Engineer: The target is CTP synthetase from Halobacteria: MTVLITGPDEDGLGDALTDLGIDLVRLNGVATRDSIVDAGIDSADTLVLTDMDDASIIPVAREENPEVRIVTYSRDSLPEYARGQTDLAVDPALLTADVVAEELAEQ

The starting design is a 65-residue minibinder: SDARRRIVRLVLRFAEIYRRHPNPDLRADYQFANDEFQRMLENGEGLDEAEEALRRLLERWRRLQ

The predicted pose of the binder on its target:
Amino acid sequence: MTVLITGPDEDGLGDALTDLGIDLVRLNGVATRDSIVDAGIDSADTLVLTDMDDASIIPVAREENPEVRIVTYSRDSLPEYARGQTDLAVDPALLTADVVAEELAEQ
Amino acid sequence: SDARRRIVRLVLRFAEIYRRHPNPDLRADYQFANDEFQRMLENGEGLDEAEEALRRLLERWRRLQ
């Protein structure tokens, strides 16, 4: 299983995935079509976003990989335009990174 | 905590089915499932009822496949 993560990992979901032995690719900087393609979005199982300022990448990721699971892990709300294209949106205050990582790894 | 975990599991399963069988009727059910998940997380009440409702919805979707 390969997971791409974009945005800061302050709430620890990326670290929790790594602790489970998941192959995690961390994107630096602003998420763009080029950066997610370079990171391997076409073969990734899951894309994680932690910064909703990057939420516009969600429809782009869906175009590049129609099968990718898209998850947001952010204290900020998911913008309305992204709701139909996002598999799961979780607020870290309500579910810890360990729980979310375990469920992602099992699916 | 365990109820929230089970609800996450159900939402992920809905999303997988929706991706494999994109259908306008399934879109509304998918959005409903996600809205219920968010409401339950915010309020912390009725998690068992929400889980049961999501399980019934998933069973209905599987029968329509």

How does it sit?

Analyst: Every structure and binding change here is a model's prediction, not a measurement. Binder helix 1 lays V8, V11 and L12 against target L88, while R5 and R9 pair with target glutamates and R19 with target D87. Helix 2 hydrogen-bonds to the target backbone through Y30 and Q38. Each step modifies the parent, the best design so far.

Engineer: First is V11R+R19Y. V11 touches target L88, and R19 bonds to target D87 and the E67 backbone. Would this make the binder better?

Analyst: Probably not; it looks worse, with no reliable placement predicted. Putting charge against a leucine and removing a salt bridge could both contribute.

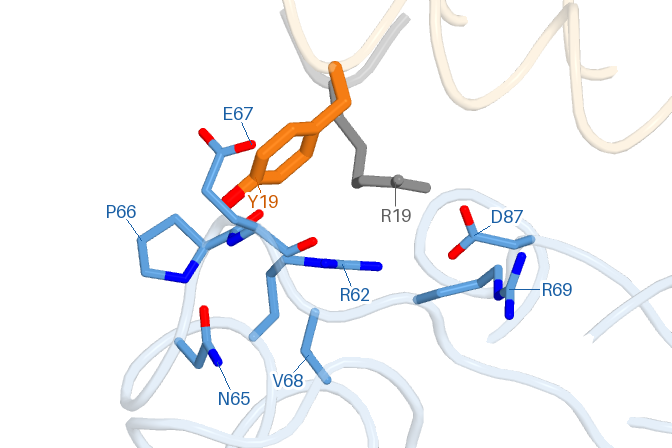
R19Y on the parent's pose near target E67 and D87, with the old side chain gray, the new orange and target residues blue. The close-ups each come from a single predicted structure, whose polar contacts are dashed; the discussion ignores those that don't recur across predictions.

Engineer: R4 rests on target L95, and A15 on target D87. Following R4A+A15G, how does binding compare with the parent's?

Analyst: It is predicted to be better, making this the parent. Both smaller residues only graze their partners, but Y30 gains target G84 and Q38 bonds to the target's D91 backbone. Less bulk may let the helices settle.

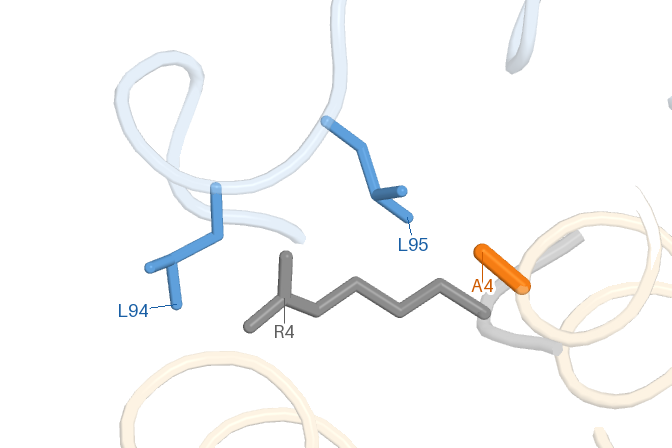
R4A beside target L94 and L95.

Engineer: L12 contacts target L88 and L104, R19 pairs with D87, and Y30 and Q31 lie by G84. Would L12V+R19K+Y30L+Q31K be a step backward?

Analyst: Yes, predicted binding worsens greatly, and the pose is uncertain. Several interface residues change together, so none can be singled out.

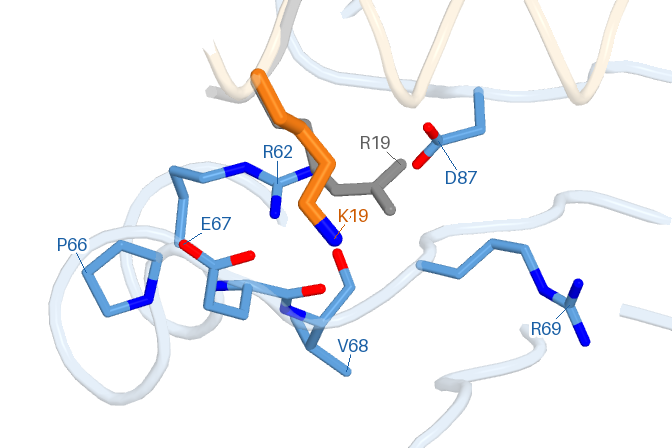
R19K on the parent's pose near target E67 and D87.

Engineer: R9 pairs with target E103 and E106, Q31 grazes G84, N34 bonds to the D87 backbone, and E42 touches L94. Is R9K+Q31H+N34I+E42R likely to harm binding?

Analyst: Yes, likely harmful. K9 keeps the salt bridges and H31 bonds to target G84, but I34 loses contact. Isoleucine's side chain cannot hydrogen-bond, which may contribute.

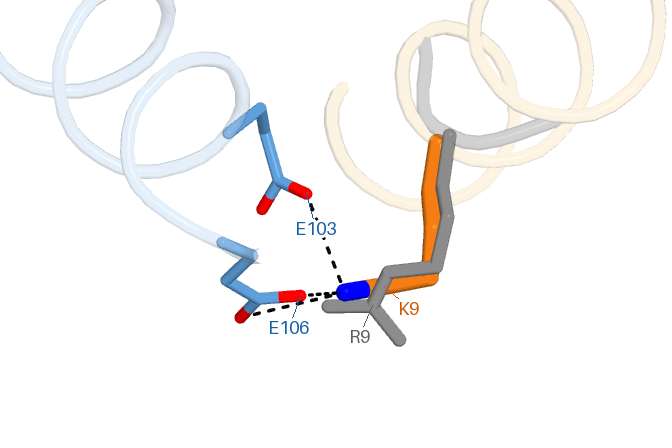
R9K beside target E103 and E106.

Engineer: Y18 skims target G84, while R19 reaches R62, E67, V68, R69 and D87. Would Y18S+R19H improve the binder?

Analyst: Probably not; it looks worse. S18 has no stable contact, and H19 hydrogen-bonds to target R62 and D87 but lacks the salt bridge and E67 backbone bond. Arginine's reach and charge may matter.

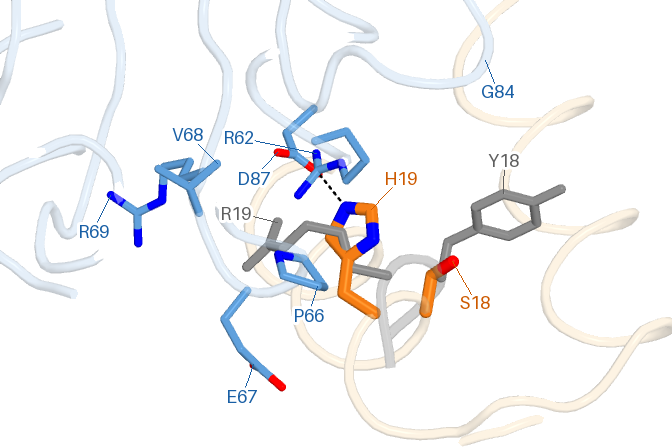
R19H and Y18S with target R62, G84 and D87.

Engineer: F37 lies on target L88 and V90, Q38 bonds to the A89 and D91 backbone, and binder A53 and R60 are off the interface. How does F37A+Q38M+A53M+R60K compare?

Analyst: It is predicted to bind better and becomes the parent. A37 loses contact, while M38 settles against target L94 and L95. Flexible, nonpolar methionine plausibly suits those leucines, though its effect isn't isolated.

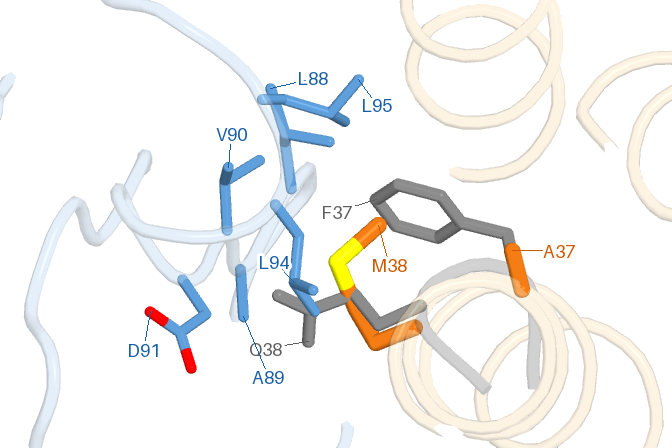
Q38M and F37A with target L88, V90, L94 and L95.

Engineer: S1 grazes target V99, R9 pairs with E103, V11 touches L88, and E42 touches L94. Would S1I+R9N+V11K+E42T be a step backward?

Analyst: Yes, a large one in the prediction, with no dependable pose. Lysine beside target L88 and the loss of R9's charge are plausible causes.

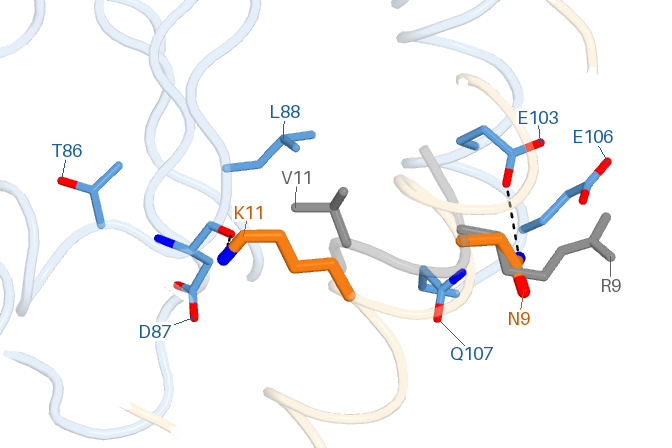
R9N and V11K with target L88 and E103.

Engineer: Y30 bonds to the target backbone at T86 and D87, and E42 touches L94. Is Y30I+E42R likely to be harmful?

Analyst: No, likely neutral, so the parent stays. I30 loses contact and R42 only brushes target L94. Helix 1 gains contacts, including V8 with target L88, which may compensate.

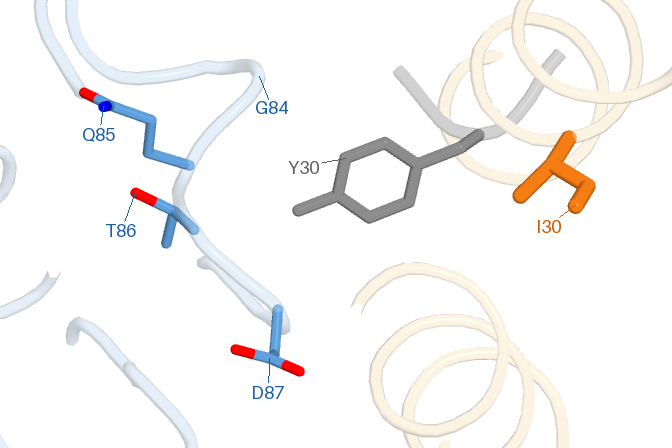
Y30I beside target G84, T86 and D87.

Engineer: I17, in helix 1, has no lasting target contact. Would I17L make the binder better?

Analyst: Probably, yes, and it is carried forward. L17 also stays off the target, while L12 gains target D87. The contacts don't really explain the gain; altered packing within the binder is one possibility.

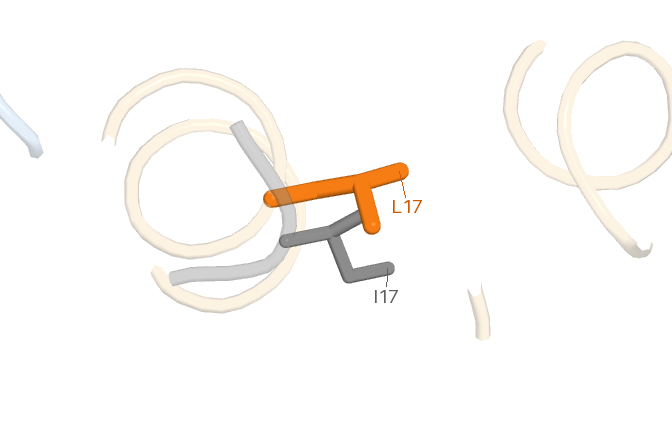
I17L, with no target residue close enough to draw.

Engineer: In the binder's loops, S1 grazes target V99 and N23 has no stable partner. How does S1M+N23D compare?

Analyst: It is predicted to bind worse. Neither new residue engages the target, but the pose shifts and R5 loses its salt bridge to target E106. Why it shifts is unclear.

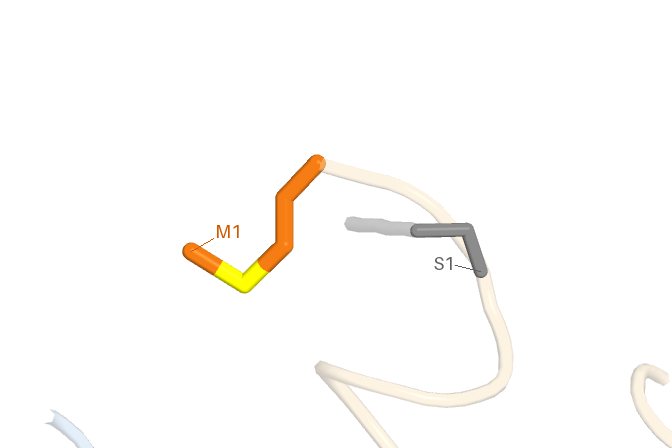
S1M, with the parent laid onto the new pose.

Engineer: R9 pairs with target E103, and L12 sits against D87, L88 and L104. Would R9E+L12K set the binder back?

Analyst: Yes, predicted binding worsens sharply, and no trustworthy pose emerges. E9 probably repels target E103, while K12 would push charge between leucines.

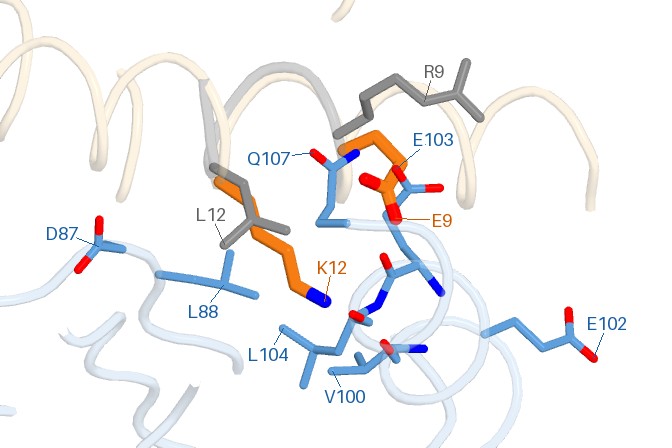
L12K and R9E on the parent's pose near target L88, E103 and L104.

Engineer: V11 touches target L88, and R19 forms salt bridges with E67 and D87. Is V11F+R19K likely to hurt?

Analyst: Yes, likely very harmful. F11 still touches target L88, and K19 keeps the E67 backbone bond but loses the salt bridges. Charge alone may not replace arginine's geometry, or phenylalanine may be too bulky.

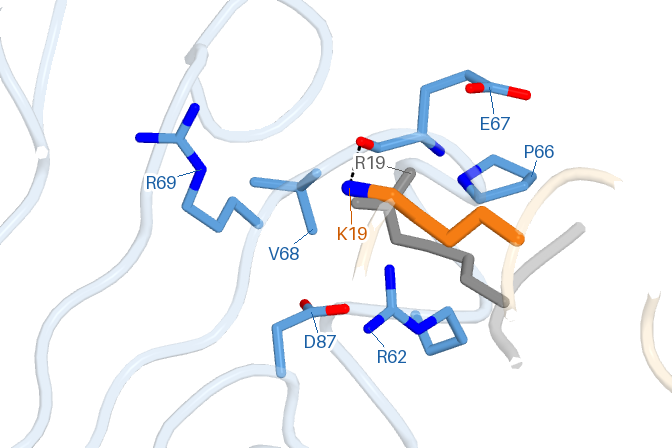
R19K beside target R62, E67 and D87.

Engineer: R5 pairs with target E102, E103 and E106, V8 touches E103, G15 skims T86 and D87, and M38 covers L94 and L95. Would R5I+V8Y+G15H+M38S help?

Analyst: Probably not; it looks far worse, with no reliable placement. Lost charge, crowding along helix 1 and lost methionine packing could each contribute.

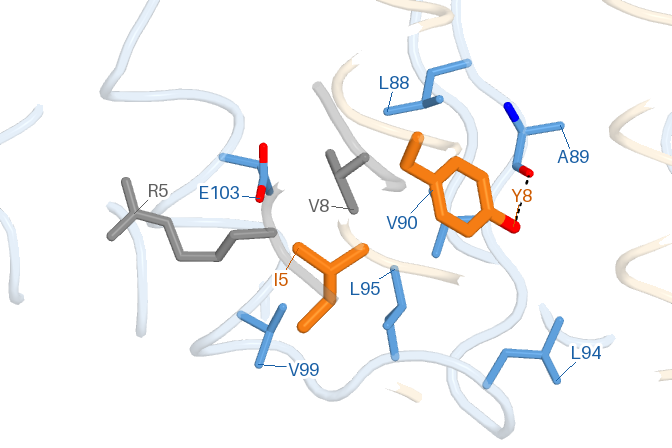
V8Y and R5I with target L88, L95, V99 and E103.

Engineer: A4 touches target V99, R27 touches G84, and Y30 and N34 bond to the backbone from T86 to A89. How does A4W+R27H+Y30I+N34M compare?

Analyst: Predicted binding is much worse. W4 meets target L95, and the other three lose contact. Y30I was tolerated alongside E42R, so suspicion leans toward bulk at position 4 or losing R27 or N34.

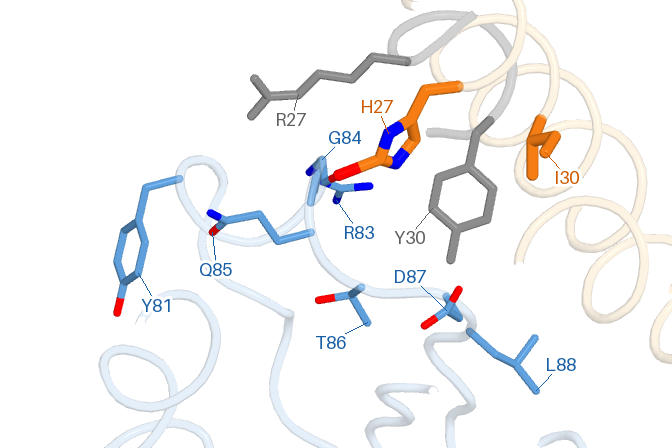
Y30I and R27H with target G84, T86 and D87.

Engineer: Y30 bonds to target T86, D87 and L88, while E49 sits off the interface in helix 3. Would Y30H+E49A be a step backward?

Analyst: No, a predicted step forward, and the new parent. H30 keeps packing and a backbone bond at target D87. A smaller polar ring may fit better, but the contacts don't show why, and E49A could contribute.

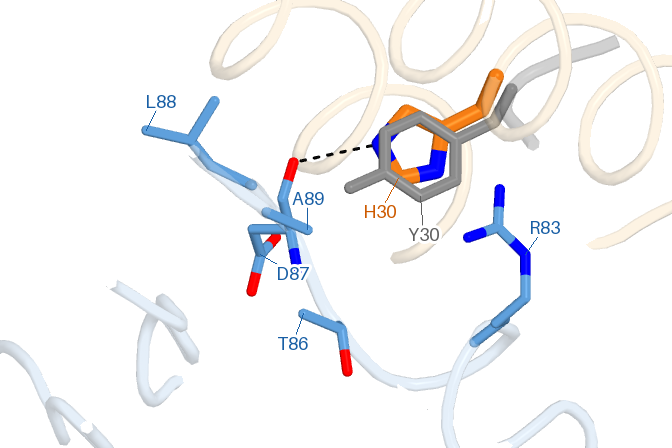
Y30H beside target T86, D87 and L88.

Engineer: L12 nestles against target L88 and L104, and Y18 grazes G84. Is L12Y+Y18L likely to be harmful?

Analyst: Yes, likely severely. Y12 adds contacts with target D87 and Q107 and a hydrogen bond to R69, while L18 still grazes G84. However, R5 loses packing on target E103, and M38 on L95, so tyrosine may disturb the wider fit.

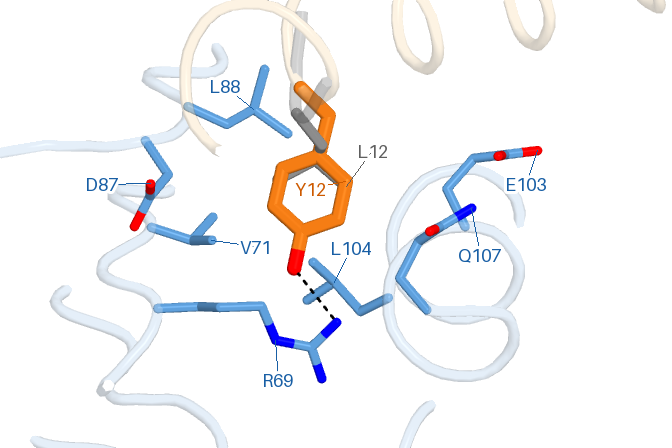
L12Y among target R69, L88, L104 and Q107.

Engineer: A4 touches target V99, and V11 touches L88. Would A4E+V11I make the binder better?

Analyst: Probably not; it looks far worse. The pose shifts, with E4 against target L94 and L95 and I11 still on L88. Charge beside leucines, or extra bulk at either position, may be responsible.

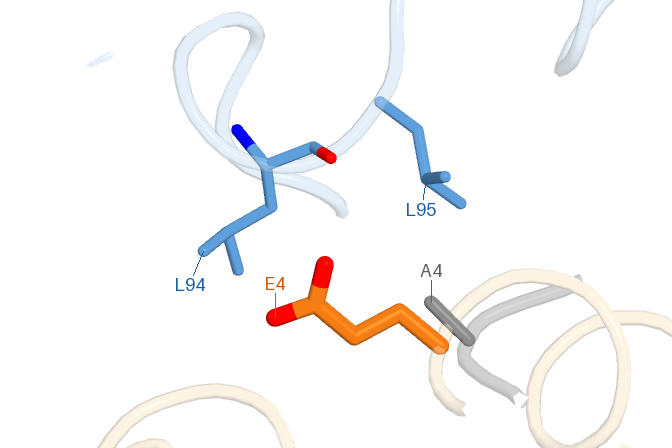
A4E near target L94 and L95, with the parent laid onto the new pose.

Engineer: Which design comes out best?

Analyst: The one carrying R4A+A15G+I17L+Y30H+F37A+Q38M+E49A+A53M+R60K. It is predicted to bind far better than the start, with a confidently modelled interface: SDAARRIVRLVLRFGELYRRHPNPDLRADHQFANDEAMRMLENGEGLDAAEEMLRRLLEKWRRLQ

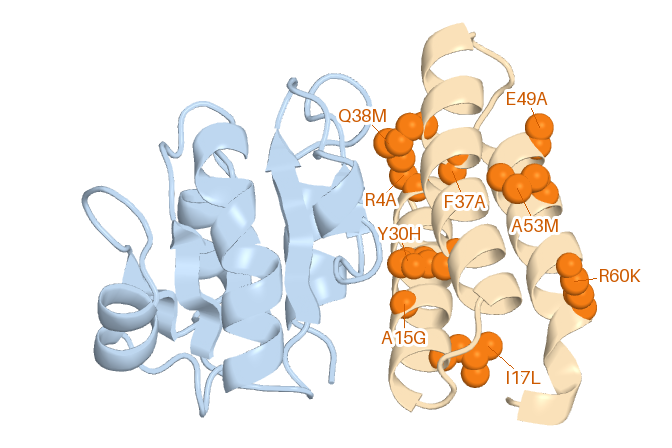
The final complex, with the target pale blue, the binder pale orange and side chains that differ from the start as orange spheres.

Engineer: What does this target want from a binder?

Analyst: On helix 1, the predictions favor modest nonpolar side chains, V11 and L12, against the target's L88 and L104 patch. Arginines flank them: R5 and R9 for target E102 and E103, and R19 for target D87 and the E67 backbone. Small residues are favored at binder positions 4 and 15.

On helix 2, they favor polar H30 and N34 for the target backbone, though position 30 has some latitude. D35 pairs with target R83, and nonpolar M38 and L41 cover target L94 and L95.

They disfavor charge or extra bulk at binder positions 4, 11 and 12, and replacing R19 or N34. Most mutations came in groups, so these preferences are inferences, and more contacts alone do not guarantee better predicted binding.